# Mutating a minibinder against a cyanobacterial phosphoribosyltransferase

The target is a phosphoribosyltransferase from Cyanophyceae.

Target sequence: MDLSKLYDRTQTGQLLADQLAAQSFAMPGWVIALPRGGVPVGAEIARRLGWPLDIWLVRKLGVPNQPELAMGAIAAPNIQILSQDLIQRLKISSAQIQATVQAEQQELQRRDQCYRGGRSRPNIQGRPVIVVDDGVATGATFQAAIAAIKTFQPLSITAVAPVVAPSSWQTISAKVDASFCIIAPPSLGSISQWYEHFEAVDDATVSQYLEHYRDAE

Starting binder sequence: MRARLFFALQKKDGRLVIRVYYPDGEVEDFPIKPNSPEELRELIRALSRAYASDDPAEFVRELAERFRR

Computed backbone of the complex, before any changes:
Amino acid sequence: MDLSKLYDRTQTGQLLADQLAAQSFAMPGWVIALPRGGVPVGAEIARRLGWPLDIWLVRKLGVPNQPELAMGAIAAPNIQILSQDLIQRLKISSAQIQATVQAEQQELQRRDQCYRGGRSRPNIQGRPVIVVDDGVATGATFQAAIAAIKTFQPLSITAVAPVVAPSSWQTISAKVDASFCIIAPPSLGSISQWYEHFEAVDDATVSQYLEHYRDAE
Amino acid sequence: MRARLFFALQKKDGRLVIRVYYPDGEVEDFPIKPNSPEELRELIRALSRAYASDDPAEFVRELAERFRR
Repeated sequence: MDLSKLYDRTQTGQLLADQLAAQSFAMPGWVIALPRGGVPVGAEIARRLGWPLDIWLVRKLGVPNQPELAMGAIAAPNIQILSQDLIQRLKISSAQIQATVQAEQQELQRRDQCYRGGRSRPNIQGRPVIVVDDGVATGATFQAAIAAIKTFQPLSITAVAPVVAPSSWQTISAKVDASFCIIAPPSLGSISQWYEHFEAVDDATVSQYLEHYRDAE
Repeated sequence: MRARLFFALQKKDGRLVIRVYYPDGEVEDFPIKPNSPEELRELIRALSRAYASDDPAEFVRELAERFRR
């Protein structure tokens, strides 16, 4: 493995699974992946630990006309986080924010139906939870997921991602019980730059992983 | 809210280091020189044990020495 690039999501999931298997958890818990890219990483962890895999619905709130740049995030059922400093600096209007939030809430709802088919979110109360994504740049969706998951009072939250921006990961690490990453480049850019192979993960792939791993407990 | 340190592998000045990120924003670097992808994988796996140590930074220092030769 070359530290200039990770190979693919599966390999990074295997590396992180080795690290997590060395930890002591009070009881079996849940691996919660952030769709879509977090799912192949989370699947390797779930397989190794013998834990069930599920997802947590999150959506980035993109800056109007710059969708790769996040002004915030939403997470099911009712978490909304906004970057007030970025919004003020870019002079994003209240109307633009409301329109973006509304559109992303509708998409979050559609994904809920697609991936869950009417099934409930995982029952995480009192259980260890491992939250996983394939990378963390701003950390907006990751933080939204953590905030939402905390409201269900899990026993513990462990944050996991193969490649992370250092400042974002310090913020996330302060909000959870443990955190694991492989690399933390000072100038991250895009997550895809740090993978040799970074194939798109589509909805069918997410659904296949969930069917395979949902009942592992 | 509990403060946590975390670890990452980095390139610094053409060399590999284990970087320790302290909760206050300080960092500490421990040079490593793994001779193969397998050694690097073993180091990554072993690094996870630092979280169980009474002194994680000392654990990392000792681990890095094993991989410097």

Every structure here is computed, and each mutation's effect is inferred from the predicted interface rather than measured.

## Round 1: F7W+L16I

Would F7W+L16I tighten or loosen the grip of our first parent, the starting binder? Loosen it greatly, the prediction says. In the parent, F7 grazes target C181 and L16 rests against target L3. The variant cannot be placed reliably on the target, so neither mutation can be singled out, and the parent stays.

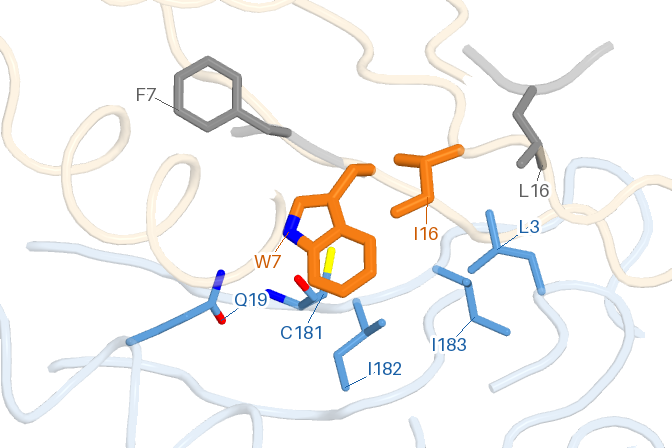
F7W+L16I overlaid on the parent's pose near target L3, Q19 and C181, with old side chains grey, new ones orange and target residues blue. Each close-up shows one of several predicted models, with close polar atoms joined by dashes; only those that persist from model to model count as bonds in the text.

## Round 2: R4Y+A8Y+L9F+Y22F

Does R4Y+A8Y+L9F+Y22F favour binding or disfavour it? It is predicted to disfavour it heavily, leaving no trustworthy binding position. Binder A8 normally sits against target I183 and A184, while L9 touches target L3 and hydrogen-bonds, backbone to backbone, with target I182. Aromatic rings may crowd this strand pairing. However, R4 and Y22, which bond to target D177 and Q170 respectively, change too, so the cause stays open.

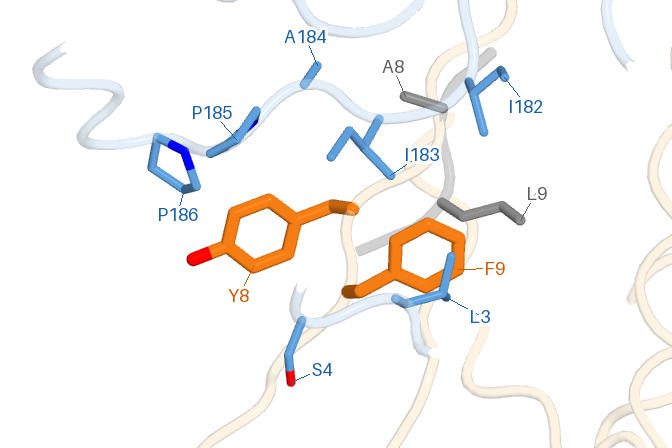
A8Y+L9F overlaid on the parent's pose near target L3 and I182 to P186.

## Round 3: Q10D

Does Q10D disrupt association with the target? Yes, severely, according to the prediction. Binder Q10 lies against target A184 and hydrogen-bonds to its backbone, whereas the variant has no dependable docked structure. Aspartate is shorter, negatively charged and unable to donate a hydrogen bond, so it plausibly suits this uncharged loop poorly. We keep Q10.

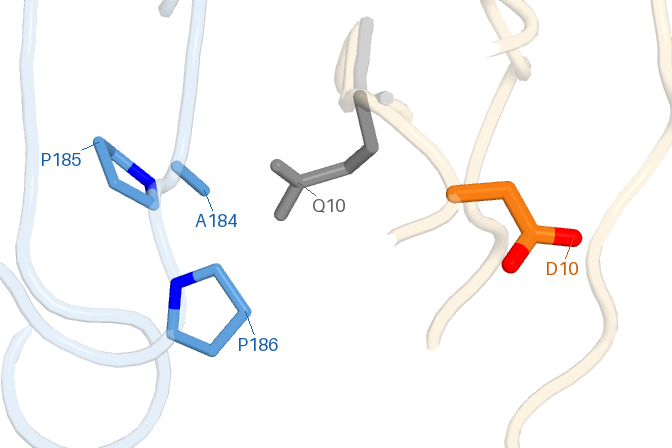
Q10D overlaid on the parent's pose beside target A184, P185 and P186.

## Round 4: Y21W

Can you tell me whether Y21W makes a weaker binder? Yes, it is predicted to be weaker. Like tyrosine, the tryptophan meets target P166 and A184, and it also reaches target Q170. Binder L9 gains a backbone bond to target A184, but R4 loses its bond to target D177 and the binder's M1 leaves target A174 and K175. The larger ring may shift how the binder sits, though the contacts give no clear cause. The parent stays.

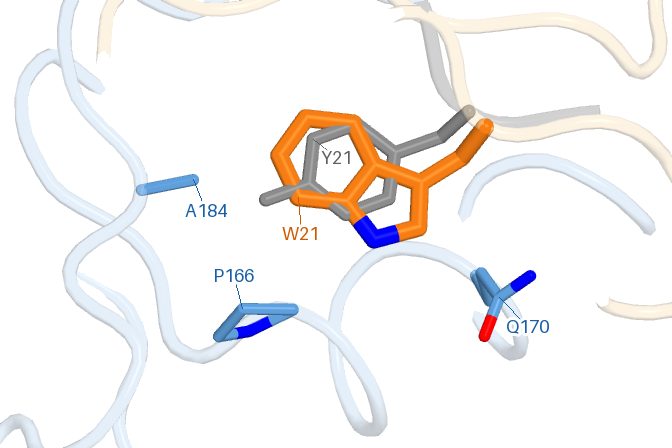
Y21W beside target P166, Q170 and A184.

## Round 5: R4K+F6W+K11E+Y21F

If I introduce R4K+F6W+K11E+Y21F, does binding go down? No, predicted binding goes up, and this becomes the parent. Binder F6 touches target W169, Q170 and C181. W6 keeps these, extends to target V164, P166, S173 and A184, and hydrogen-bonds to Q170. Tryptophan offers both a broad nonpolar face and an NH donor, which seems apt for this mixed surface.

Binder K4 bonds to the backbone of target V176 instead of D177, F21 retains the contacts with target P166 and A184, and E11 has no lasting partner. W6 is a tempting explanation, but the gain belongs to the whole set.

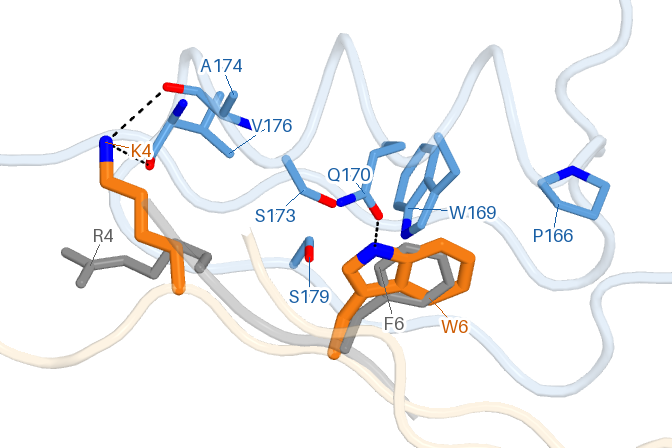
F6W+R4K among target P166, W169, Q170, S173 and V176.

## Round 6: S48T

How should S48T rank against the parent? Far below it in predicted binding. Binder S48 touches target Q19, and its backbone hydrogen-bonds to target Q23. Threonine contacts target Q19 and F180 but loses that bond. Its extra methyl group probably crowds a spot where the binder's helix comes close to the target.

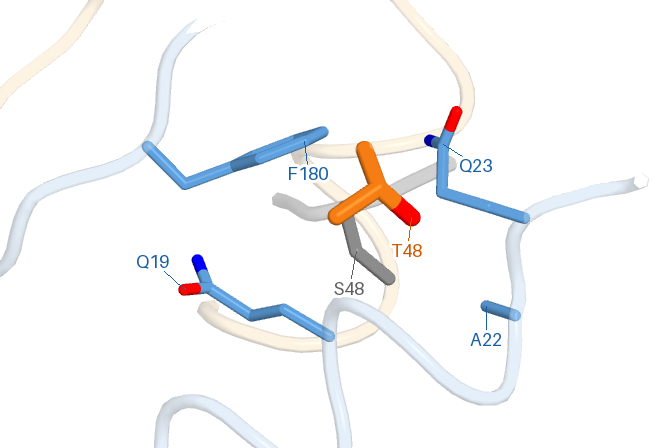
S48T beside target Q19, A22, Q23 and F180.

## Round 7: R19Q+I44T

Would R19Q+I44T tighten or loosen the grip? The modelled grip is much looser. Binder I44 both leans on target Q19 and bonds to it through the backbone; T44 keeps only the side-chain contact. Binder residue 19 stays marginal, skimming target A184 instead of P186, and binder P23 gains a backbone bond to target Q170. The lost bond at position 44 is a suspect, but R19Q may contribute. Neither is kept.

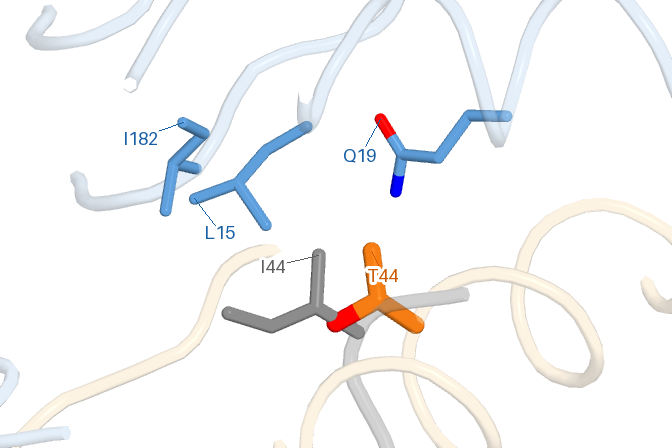
I44T near target L15, Q19 and I182.

## Round 8: I44S

Does I44S favour binding or disfavour it? The prediction disfavours it. Serine preserves the backbone bond to target Q19 but no longer presses against that residue. New hydrogen bonds from binder S48 to target Q19 and Q23 fail to compensate. Serine and threonine both replace nonpolar bulk with a hydroxyl, which suggests that isoleucine's hydrophobic side chain matters here. I44 stays.

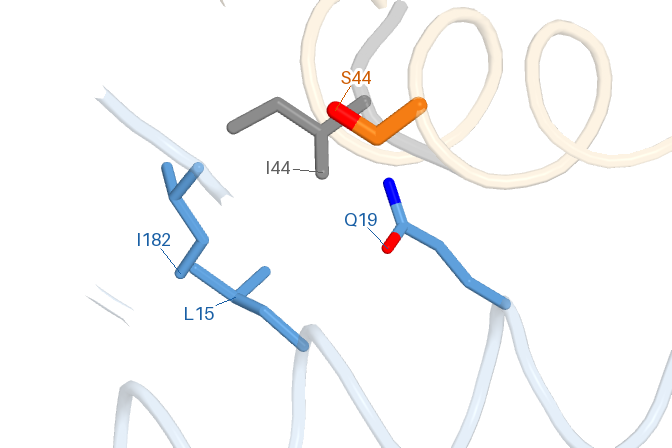
I44S near target L15, Q19 and I182.

## Round 9: K4Q+F7V+A8L+Q10H

Does K4Q+F7V+A8L+Q10H disrupt association? Yes, the predicted loss is large, and the binder's placement becomes uncertain. In the parent, K4 bonds to target V176, F7 brushes target C181, A8 meets target I183 and A184, and Q10 rests on target P186. As in round 2, a bulkier residue 8 accompanies a large loss, which hints at limited room without isolating the cause.

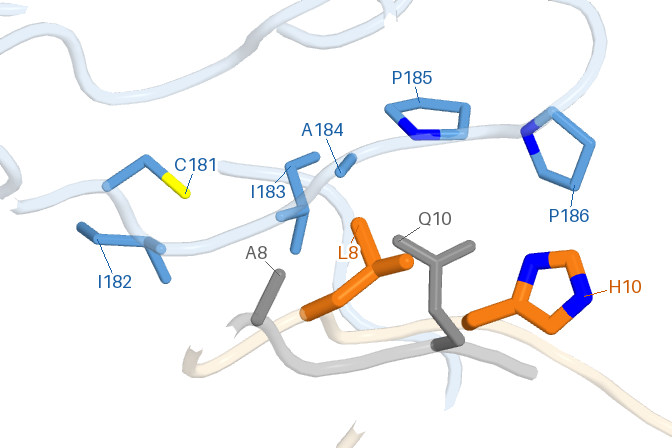
Q10H+A8L overlaid on the parent's pose along target C181 to P186.

## Round 10: W6L+Q10M+G25Q+R45Y

Might W6L+Q10M+G25Q+R45Y make a weaker binder? Yes, far weaker by prediction, with no credible arrangement of the complex. Leucine can neither match W6's broad face nor hydrogen-bond through its side chain to target Q170. Yet binder Q10, beside target P186, and G25, near target Q170, also change, and R45 gives up the charge that pairs with target D18. Blame cannot be divided, and the parent stays.

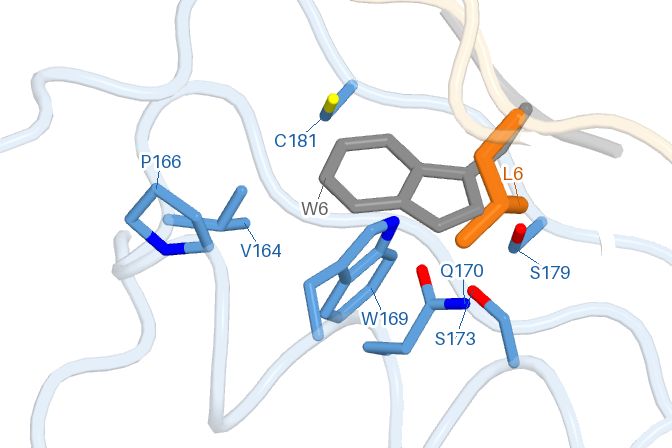
W6L overlaid on the parent's pose among target V164, P166, W169, Q170 and C181.

## Round 11: I44R+L47E

If I introduce I44R+L47E, does binding go down? Yes, predicted binding drops steeply, and no reliable complex emerges. Binder I44 lies against target Q19, and L47 just reaches it. Both become charged, and burying charges near target L15 and I182 would probably be costly, although the two mutations are not separated here.

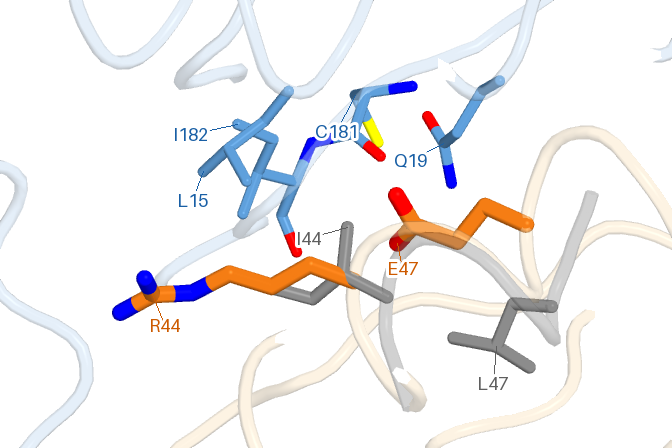
I44R+L47E overlaid on the parent's pose near target L15, Q19, C181 and I182.

## Round 12: R45Y

How should R45Y rank against the parent? About level in predicted binding. The salt bridge from binder R45 to target D18 gives way to a ring lying on target D18 and A22, while binder P23 gains a backbone bond to target Q170. The bridge thus seems replaceable, and R45Y alone is unlikely to explain round 10. The parent is unchanged.

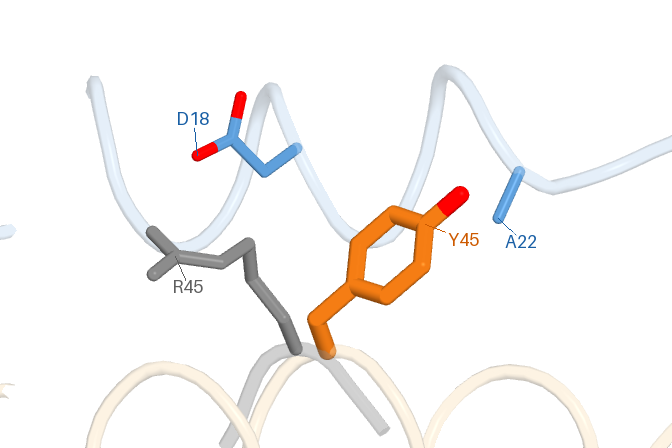
R45Y beside target D18 and A22.

## Round 13: S48G

Would S48G tighten or loosen the grip? It is expected to tighten it, and the variant becomes the parent. Glycine gives up serine's contact with target Q19 but keeps the backbone bond to target Q23. Although glycine usually destabilises a helix, having no side chain may let this one settle closer to the target. That reading also fits the large loss with threonine.

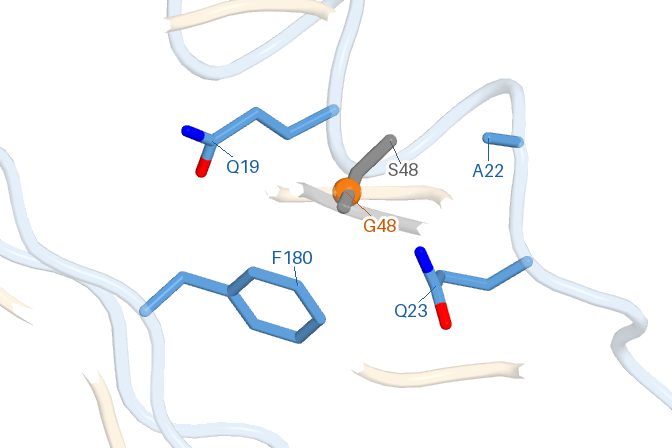
S48G beside target Q19, A22, Q23 and F180.

## Round 14: R45A+Y51Q

Does R45A+Y51Q favour binding or disfavour it? The prediction favours it, and both mutations carry forward. A45 only skims target D18 and Q19, but binder R41 now forms a salt bridge with D18 in place of R45. Q51 rests on target F180, as tyrosine did, and binder I44 gains contact with target Q19.

The gain comes even though binder Q10 loses a bond to target A184 and binder E11 approaches the similarly charged target D2. Smaller side chains may help the helix seat itself, but neither mutation is tested alone.

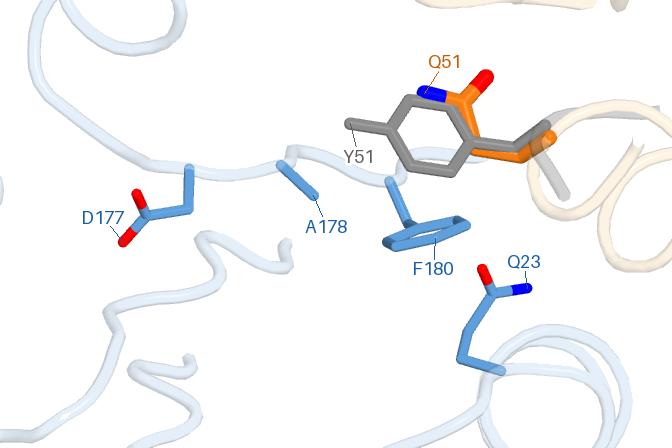
Y51Q near target Q23, D177, A178 and F180.

## Round 15: A3R

Does A3R disrupt association? No, predicted association is essentially unaffected. Binder A3 has no persistent partner, and arginine only brushes target D177. A nearby opposite charge apparently offers little without a salt bridge, so we keep A3.

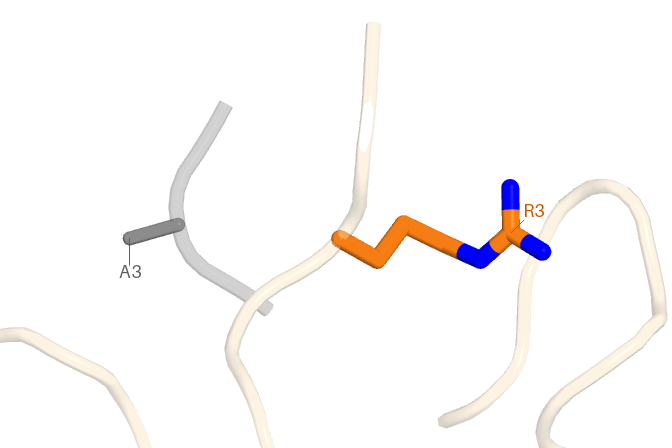
A3R, with the parent overlaid on the new pose and no target residue close enough to draw.

## Round 16: F7Y+R49F

Would you say F7Y+R49F makes a weaker binder? Yes, weaker in the prediction. Where binder F7 grazes target C181, Y7 hydrogen-bonds to target Q19 and meets target F180. F49 lies on target A22, which arginine scarcely reaches. However, binder I44 loses its backbone bond to target Q19, and binder F21 leaves target A184. The new hydroxyl may compete for Q19, though R49F could also be responsible. The parent stays.

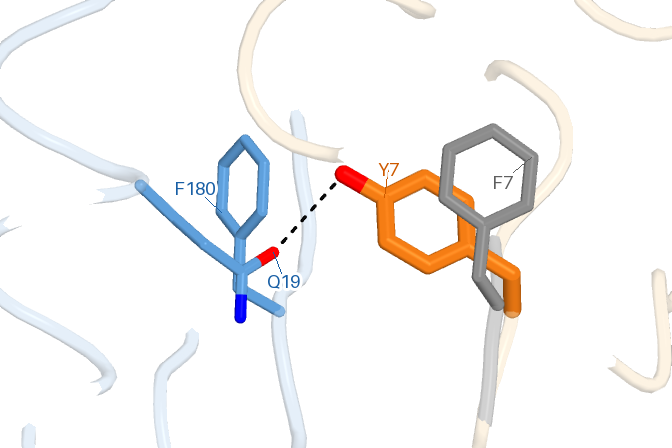
F7Y beside target Q19 and F180.

## Round 17: P37V

If I introduce P37V, does binding go down? No, predicted binding holds roughly steady. Valine makes fuller contact with target M1 than proline does, but covering a probably mobile chain end seems to earn little. We keep P37.

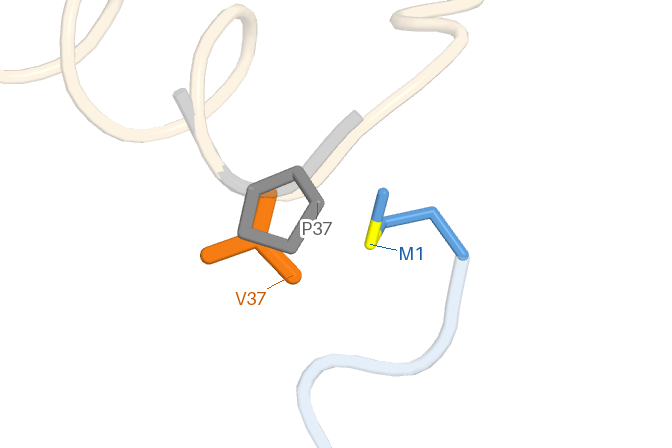
P37V beside target M1.

## Round 18: A3R+L16I

How should A3R+L16I rank against the parent? Roughly level in predicted binding, so the parent stays. Binder R3 finds no stable partner, and I16 meets target L3 as leucine does, although binder L40 loses contact with L3. This tolerance points towards F7W as the trouble in round 1, with the caveat that the parent has since changed.

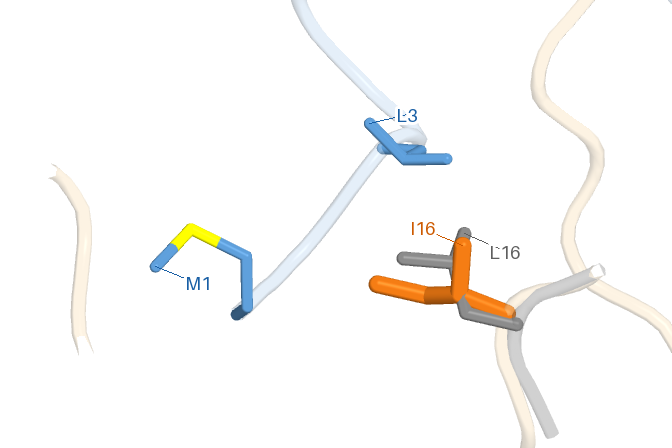
L16I near target M1 and L3.

## What this target wants

The best design comes from round 14 and carries R4K+F6W+K11E+Y21F+R45A+S48G+Y51Q. It is predicted to bind far better than the starting binder, and its interface is modelled with confidence.

Final binder sequence: MRAKLWFALQEKDGRLVIRVFYPDGEVEDFPIKPNSPEELRELIAALGRAQASDDPAEFVRELAERFRR

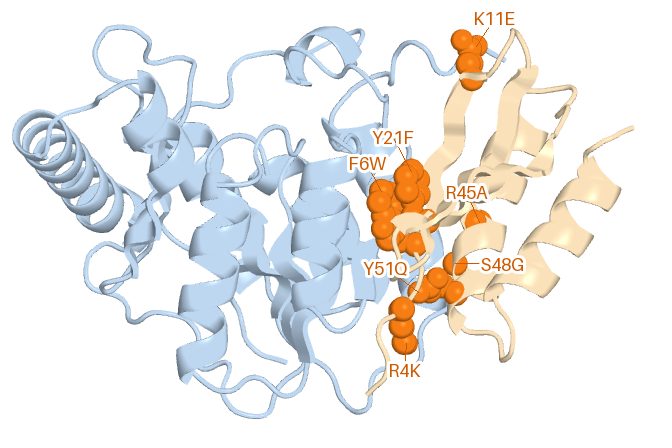
The final complex, with the target pale blue, the binder pale orange and side chains that differ from the start as orange spheres.

On the binder's strands, the predictions favour tryptophan at position 6, covering target V164, W169, C181 and A184 and bonding to Q170, though it is never tested alone. Small A8 fits against target I183 and A184, L9 pairs its backbone with target I182, and neutral Q10 rests on target P186. Position 21 suits a single aromatic ring against target P166 and A184, with the backbone of Y22 bonding to target Q170. Aliphatic residues at 9, 16 and 40 cover target L3.

On the binder's helix, the predictions favour hydrophobic I44 against target L15 and Q19 and glycine at 48, both making backbone bonds, to target Q19 and Q23 respectively. R41 supplies the salt bridge to target D18, so position 45 needs no charge, and glutamine suffices at 51 against target F180.

The predictions argue against aspartate at binder position 10, tryptophan at 21, threonine at 48 and polar replacements at 44. On weaker evidence from combined mutations, they also discourage replacing F7 or enlarging A8. Extra contacts at the fringe, as at 3 and 37, bring no clear gain. What the predictions favour is a close fit that leaves the backbone hydrogen bonds in place.